Interviewer: How does an antibody grip a surface where hydroxyls and charged groups, which are costly to strip of water, lie beside greasy leucines and prolines? That is the problem at this site on a DUF3846 domain-containing protein from Streptomyces.

The target sequence is: MPPITIASSDDHRFALIIQPTGAFRLLAWLPVSTPHHALCCDTARPVDLTTTLTLWIDQDAAAYGEKPNRAAHGLIQLYRPAPLPYVGNVVLTGTPDSDGTAAGLSRPQALALIDLYLDTATVGLMPRPRS

The starting antibody Fv is: VH: EVQLVQSGAEVKKPGESLKISCKGSGYNVLFHPVGWVRQMPGKGLEWMGMIDMLDGEKYYSEKFKVQVTISADKSISTAYLQWSSLKASDTAMYYCARIGIPSSEDGFYWGQGTLVTVSS VL: DIVMTQTPLSLSVTPGQPASISCRSSQSLVNYQGYSRLHWYLQKPGQSPQLLIYEASNRASGVPDRFSGSGSGTDFTLKISRVEAEDVGVYYCMQLLQKAPTFGQGTKVEIK

Folding the sequences together gives this model.
């Protein structure tokens, strides 16, 4: 079977999850994928970071005793300042469509976000993130 | 303070190439896409397309995708709009805009505009 | 593309009198969160457009309270309770439901 060539319009198939521990991974983002399943929560709340990037958080994570996500906070602060870190796991996707379906990230977008995340994780030891 | 500074007015002849620029400052340029809007003389505003400054991904309006090239040099916080062969019908004011967060009160932040005049 | 239609295209107003501008979209601008993704801009002569109203009804910072927006779904209205000389220019509605915004044709407001 020949490899699938992913064009920019066809390769939005990723989400990035970041745990409070700092661990991160790319999720396969399929048409059936949803932020609340990825977060294992009842209600995922969107926070738009750009016209192409949306953060999802568990609305109730603090009530369940989840830890502040300081690792993700560094990345999120670059987009929009917040006084306190969000709690629990966070998921990054593309901006939802008009029906609220969370779009996936493209491969270039996902890789750029990982690179930026890793640079913010070392900010006290290294220069600003490469772009 | 958010600022978008565009290159100066251009007077060109049909068939010539042109690249105009938009330099952003006062915000983290990587995190806000830059869009381009055309306004023909005496006409309204027309969306041309945008570029995501972080990953370089481009989104063109169908009308403009074969007419112009949108690009960026993120090391100098600059987006570009470029024609390989200008036509008289390209005479217009061209604005760049920083695209705000969709759910925020910031809206678009506009550059001052670049007047492009193409005449034989 | 979502088509935005403004009426009227031109409006001549006696100072101190009210003005009303209508904007209709070819499809609902309400997103999954219930927000109307419709914005109003004023382009004064020789200037770049400036934001007046975001999300149908919220005044942008520094915009006088004589400006108000209303509507949801496909029908939206911008009202100026008392038109002043500084309000002359072209008013545009813009949708931002999708990545590619679209603008209405513009409504030119003049003082007579």
């Amino acid at each position: 079977m020949p490899p699938i060539t992913i064009a920019s319009s066809d390769d939005h198939r990723f989400a990035l999850i970041i745990q409070p521990t700092g661990a991160f991974r790319l999720l396969a983002w399929l048409p059936v994928s949803t932020p609340h399943h990825a977060l294992c929560c009842d209600t995922a709340r969107p926070v738009d970071l750009t016209t192409t990037l949306t953060l999802w958080i568990d609305q109730d994570a603090a009530a369940y005793g989840e830890k502040p996500n300081r690792a993700a906070h560094g990345l999120i602060q670059l987009y929009r300042p917040a006084p306190l870190p969000y709690v629990g796991n966070v998921v990054l996707t593309g901006t939802p469509d008009s029906d609220g379906t969370a779009a996936g990230l493209s491969r270039p977008q996902a890789l750029a976000l990982i690179d930026l995340y890793l640079d913010t994780a070392t900010v006290g030891l290294m220069p600003r993130p490469r772009s | 303070e958010v600022q978008l500074v565009q290159s100066g007015a251009e007077v060109k002849k049909p068939g010539e190439s042109l690249k105009i620029s938009c330099k952003g400052s006062g915000y983290n340029v990587l995190f806000h896409p830059v869009g381009w809007v055309r306004q023909m003389p005496g006409k309204g505003l027309e969306w041309m397309g945008m570029i995501d400054m972080l990953d370089g991904e481009k989104y063109y309006s169908e009308k403009f995708k074969v007419q112009v090239t949108i690009s960026a040099d993120k090391s100098i916080s600059t987006a570009y709009l470029q024609w390989s062969s200008l036509k008289a019908s390209d005479t217009a004011m061209y604005y760049c805009a920083r695209i705000g967060i969709p759910s925020s009160e910031d809206g678009f932040y506009w550059g001052q505009g670049t007047l492009v005049t193409v005449s034989s | 593309d979502i088509v935005m239609t403004q009426t009227p295209l031109s409006l001549s107003v006696t100072p101190g009198q009210p003005a009303s501008i209508s904007c209709r979209s070819s499809q609902s601008l309400v997103n999954y969160q219930g927000y109307s993704r419709l914005h109003w801009y004023l382009q004064k002569p020789g200037q770049s457009p400036q934001l007046l109203i975001y999300e149908a009804s919220n005044r942008a910072s520094g915009v006088p309270d004589r400006f108000s927006g209303s509507g949801s779904g496909t029908d939206f209205t911008l009202k100026i309770s008392r038109v002043e000389a500084e309000d002359v220019g072209v008013y545009y509605c813009m949708q931002l439901l999708q990545k590619a915004p679209t603008f209405g044709q513009g409504t030119k407001v003049e003082i007579k």

Designer: All the structures and binding effects here are computed, not measured. H: and L: mark the antibody's heavy and light chains, each numbered sequentially, and target residues have no prefix. At the start, H:F31 rests against L78, Y79 and L116, CDR-H2 reaches T52, P108 and Q109, and the light chain meets the loops around P46 and S98.

Interviewer: What does H:D52→T/L:Y32→W do?

Designer: Predicted affinity falls. Originally H:D52 hydrogen-bonds to T52, and L:Y32 in CDR-L1 nestles among P46, W56, P96 and G100. The variant cannot be placed reliably on the target, so neither substitution can be singled out. The start remains the working design.

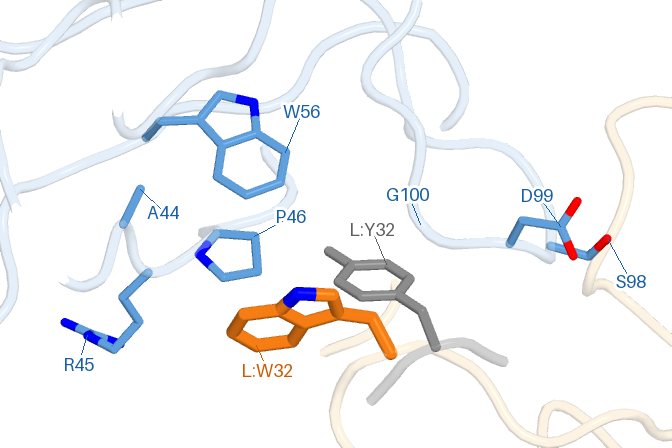
L:Y32→W laid onto the starting pose near P46, W56 and G100, with the old side chain gray, the new one orange and target residues blue. The close-ups each come from a single predicted structure, whose polar contacts are dashed; the description keeps to bonds found in a majority of the models.

Interviewer: And H:Y59→R/L:N31→R?

Designer: The calculation disfavors that pair too, and it is dropped. H:Y59 in CDR-H2 leans on T52, while L:N31 has no lasting contact. With no trustworthy model of the new complex, what the arginines do is unknown.

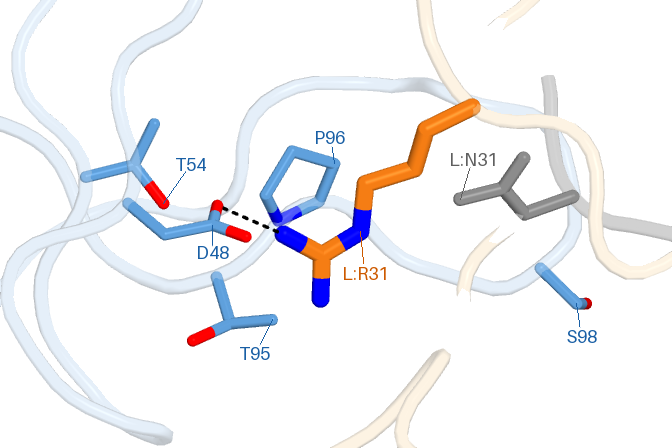
L:N31→R with target residues D48, T54, P96 and S98.

Interviewer: What about H:D55→N/H:S103→N?

Designer: Predicted affinity rises, and both enter the working design. H:N55 keeps the aspartate's contacts with P108 and Q109 while shedding its charge. In CDR-H3, H:S103 only grazes D48, whereas the longer asparagine hydrogen-bonds to it. Either could help, and the antibody also shifts on the target.

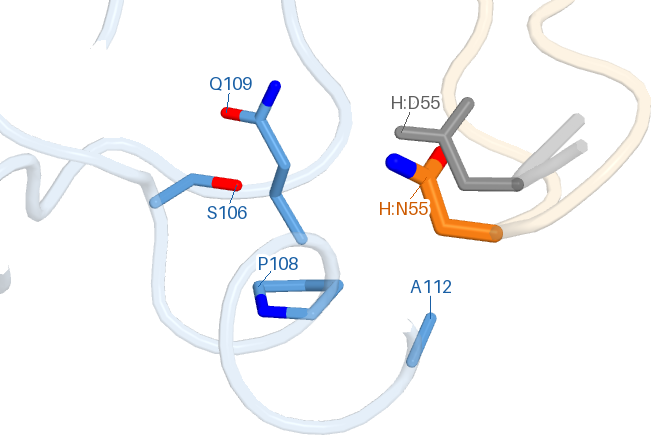
H:D55→N beside target residues P108, Q109 and A112.

Interviewer: How does H:P33→E fare?

Designer: It is favored by the calculation and carried forward. The proline in CDR-H1 hardly reaches T51. Glutamate lies against that residue and hydrogen-bonds to T50, T51, T52 and the T51 backbone. A carboxylate accepts hydrogen bonds from several directions, which probably suits this cluster of threonine hydroxyls.

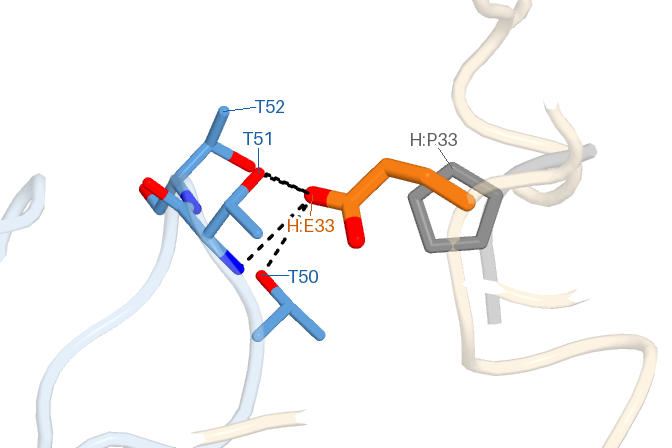
H:P33→E at target residues T50, T51 and T52.

Interviewer: What comes of H:E33→W/H:M53→I/H:S104→P?

Designer: A fall in predicted affinity, so the working design stands. Tryptophan hydrogen-bonds to T51 and T52 and presses on T52, but lacks the bonds to T50 and the T51 backbone. The antibody moves, and L:Q33 leaves P46. The other substituted positions have no stable target contact before or after, though they could alter loop shape.

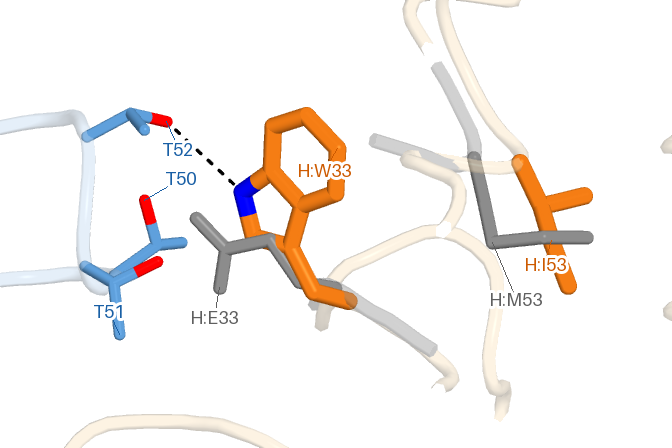
H:E33→W/H:M53→I with target residues T50, T51 and T52.

Interviewer: And H:E33→G/H:N103→E?

Designer: Predicted affinity falls sharply, and neither is kept. Glycine gives up the whole threonine network. H:N103, which in the current model just brushes R80, becomes a glutamate that forms a salt bridge with it. That new charge pair apparently cannot make up for what is lost.

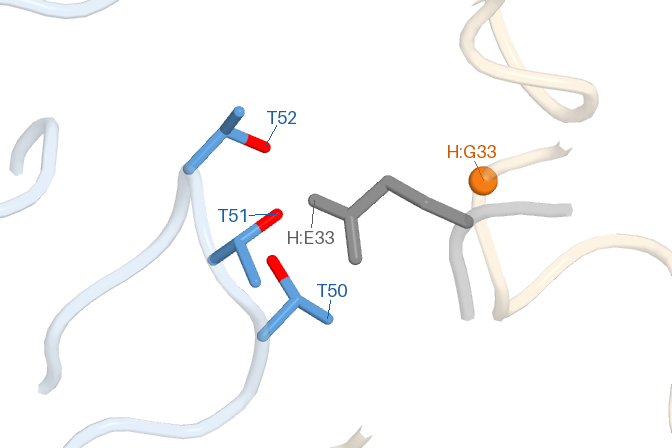
H:E33→G near target residues T50, T51 and T52.

Interviewer: What happens with H:F31→L/L:Q33→G?

Designer: That design is strongly disfavored by the calculation and set aside. Leucine still meets L78, Y79 and L116, though perhaps less fully than a broad ring, and glycine nearly loses P46. The antibody resettles, gaining contacts such as a salt bridge from L:R37 to D48 and losing others, including the L:Y32 hydrogen bond to D48. The cost cannot be assigned to either substitution alone.

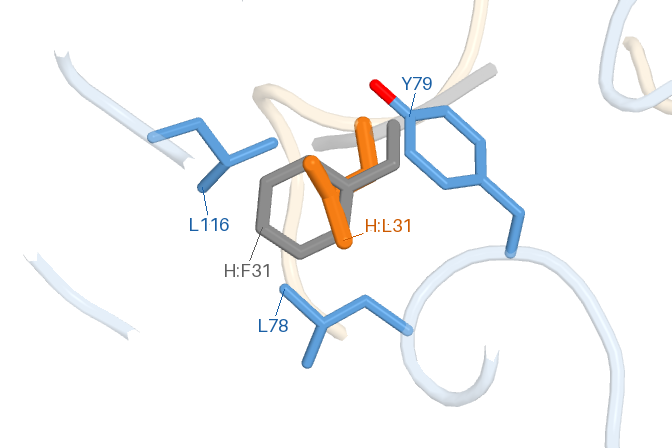
H:F31→L against target residues L78, Y79 and L116.

Interviewer: How about H:E33→P/H:I101→K?

Designer: Predicted affinity drops steeply, leaving the working design as it is. The pair replaces the glutamate that bonds to the threonines and a CDR-H3 isoleucine that rests on R80. No dependable pose emerges. The earlier comparison of proline with glutamate makes that reversal a likely contributor, but the lysine's effect cannot be read here.

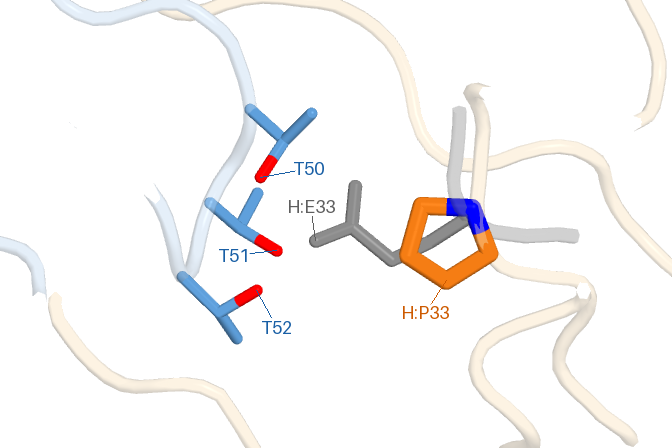
H:E33→P with target residues T50, T51 and T52.

Interviewer: What does H:N55→E do by itself?

Designer: The calculation disfavors it heavily, so asparagine stays. Glutamate still touches P108 and Q109 and extends to A112. Elsewhere, H:E57 gains a hydrogen bond to the target's H12, and L:Y32 stops packing against D48. These contacts do not explain so large a loss. One possibility is that a negative charge is partly buried here without a partner.

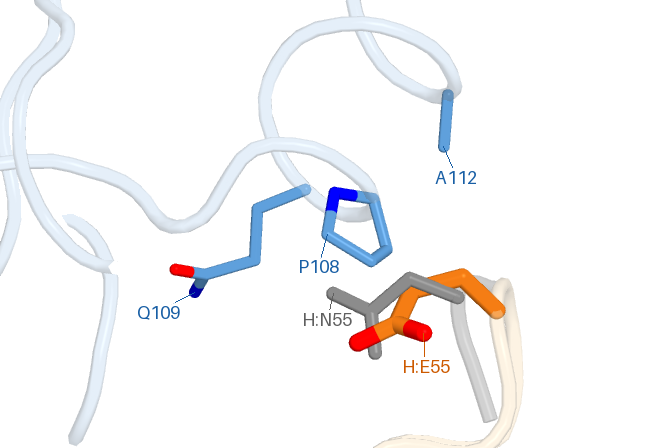
H:N55→E beside target residues P108, Q109 and A112.

Interviewer: And H:E33→Y?

Designer: There is a large fall in predicted affinity, and glutamate is retained. Tyrosine touches and hydrogen-bonds to T52 but abandons T50 and T51. H:N55 also loses Q109, and L:Y32 loses G100. A lone hydroxyl on a bulky ring seems a poor replacement for a carboxylate that spans the threonines.

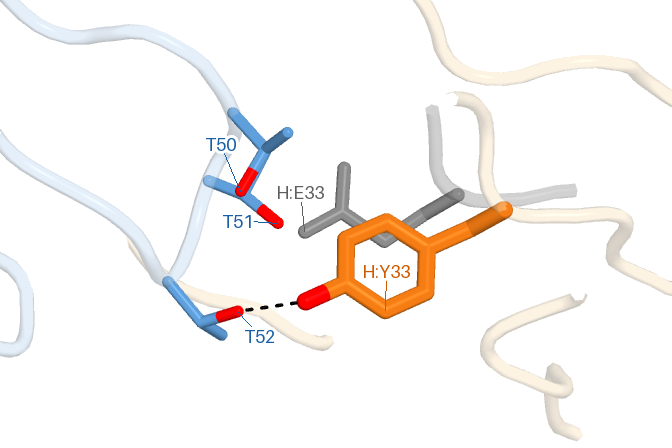
H:E33→Y at target residues T50, T51 and T52.

Interviewer: What about H:I101→L?

Designer: Predicted affinity is essentially unchanged, and the working design keeps isoleucine. The side chain trades contact with R80 for contact with L49, while L:Y32 loses its packing against D48. The two hydrocarbon shapes appear to serve about equally.

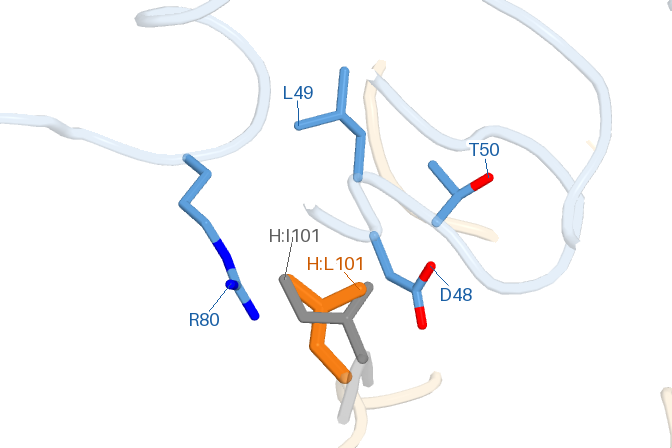
H:I101→L among target residues D48, L49, T50 and R80.

Interviewer: How does H:N55→V/H:I101→K turn out?

Designer: It is favored by the calculation and becomes the working design. Valine holds the P108 and Q109 contacts with a nonpolar side chain. Lysine exchanges packing on R80 for hydrogen bonds to the backbone of L49 and Y79, whose carbonyls are natural partners for its ammonium group. H:N28 gains a bond to the L78 backbone, while H:E33 loses its bond to T50. Both substitutions make chemical sense, but the gain belongs to the pair.

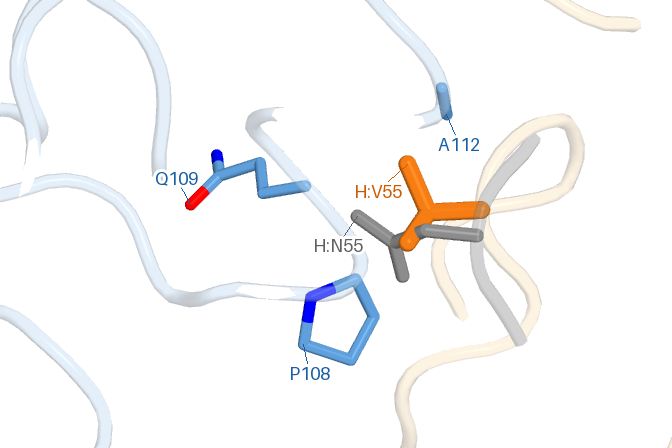
H:N55→V beside target residues P108, Q109 and A112.

Interviewer: And H:F31→M?

Designer: Predicted affinity falls, so phenylalanine remains. Methionine reaches the same L78, Y79 and L116, while H:E33 regains T50 and H:E57 slips off P108. Since the partners at H:31 are unchanged, I infer that a rigid aromatic ring fits them better than a flexible chain, which is consistent with the leucine design.

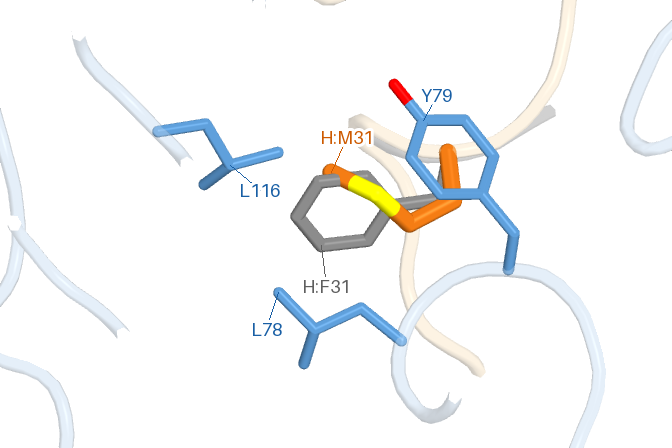
H:F31→M against target residues L78, Y79 and L116.

Interviewer: What follows from H:S104→T/L:L96→F/L:Q98→E?

Designer: Predicted affinity rises, and all three are carried forward. Two CDR-L3 positions that had no consistent contact now engage. L:F96 lies against T51, and L:E98 touches D97 and hydrogen-bonds to the side chain and backbone of S98. H:T104 skims R80, as the serine does. H:E33 recovers its T50 bond, and H:E57 loses P108. The light-chain contacts are the likeliest explanation, though no substitution is isolated.

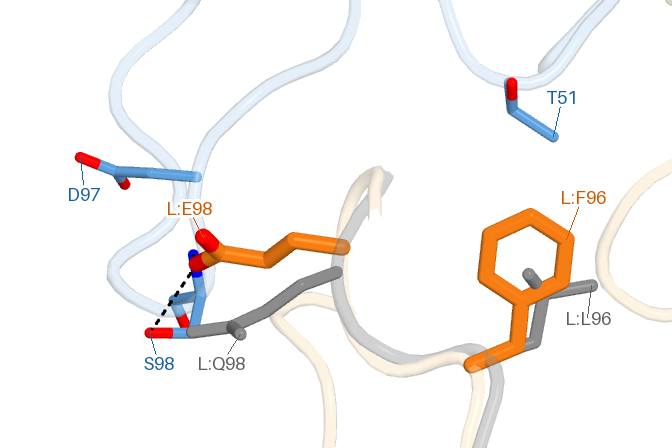
L:Q98→E/L:L96→F with target residues T51, D97 and S98.

Interviewer: What about H:M50→Q/H:K101→L/L:Y32→N?

Designer: The calculation strongly disfavors it, and none is adopted. H:Q50 hydrogen-bonds to T51, which methionine scarcely reaches. But H:L101, now against L49 and T50, cannot make lysine's backbone bonds. L:N32 keeps only G100, giving up P46, P96 and the bond to D48. H:N28 loses its bond to L78, and H:E33 those to T50 and the T52 backbone. Together, these losses probably outweigh the new bond.

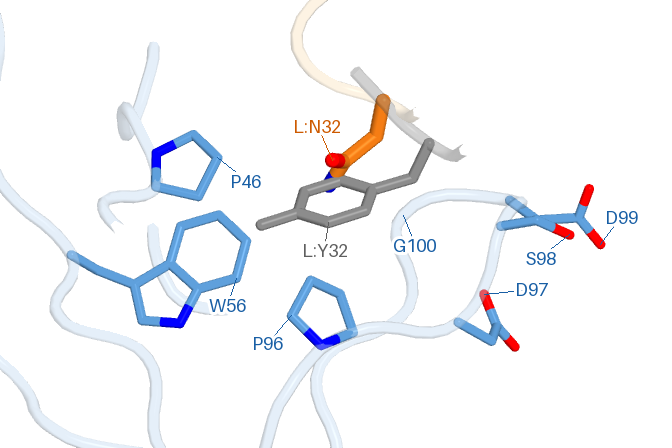
L:Y32→N near target residues P46, W56, P96 and G100.

Interviewer: Which design is best overall?

Designer: The one carrying H:P33→E/H:D55→V/H:I101→K/H:S103→N/H:S104→T/L:L96→F/L:Q98→E. Its predicted affinity is far above that of the start, and its interface is modelled with confidence.

Its sequence is: VH: EVQLVQSGAEVKKPGESLKISCKGSGYNVLFHEVGWVRQMPGKGLEWMGMIDMLVGEKYYSEKFKVQVTISADKSISTAYLQWSSLKASDTAMYYCARIGKPNTEDGFYWGQGTLVTVSS VL: DIVMTQTPLSLSVTPGQPASISCRSSQSLVNYQGYSRLHWYLQKPGQSPQLLIYEASNRASGVPDRFSGSGSGTDFTLKISRVEAEDVGVYYCMQFLEKAPTFGQGTKVEIK

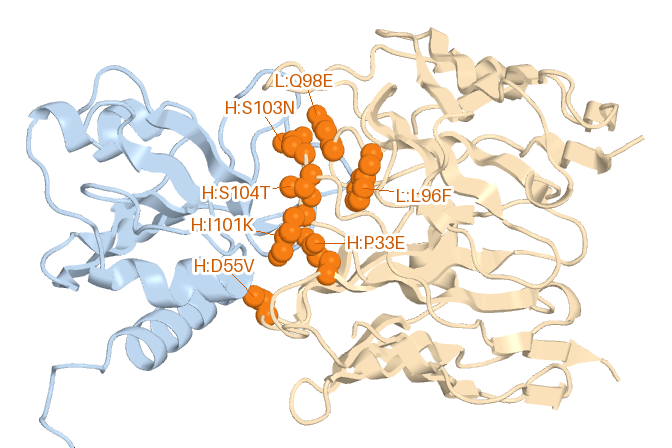
The whole final complex, with the target pale blue, the binder pale orange and side chains that differ from the start as orange spheres.

Interviewer: So what does this target want from a binder?

Designer: The predictions most clearly favor glutamate at H:33, facing T50, T51 and T52, and phenylalanine at H:31, covering L78, Y79 and L116. Single substitutions support both. At H:55, they lean toward a compact, uncharged side chain against P108 and Q109.

With less certainty, because the evidence comes from combined substitutions, they favor lysine at H:101 for the L49 and Y79 backbone, asparagine at H:103 for D48, and tyrosine at L:32 to span P46, P96 and D48. The same goes for an aromatic ring at L:96 against T51 and glutamate at L:98 for S98.

They argue against glutamate at H:55, aliphatic replacements for H:F31, and glycine, proline or large rings at H:33. A new salt bridge or hydrogen bond does not rescue the designs that also break up these contacts.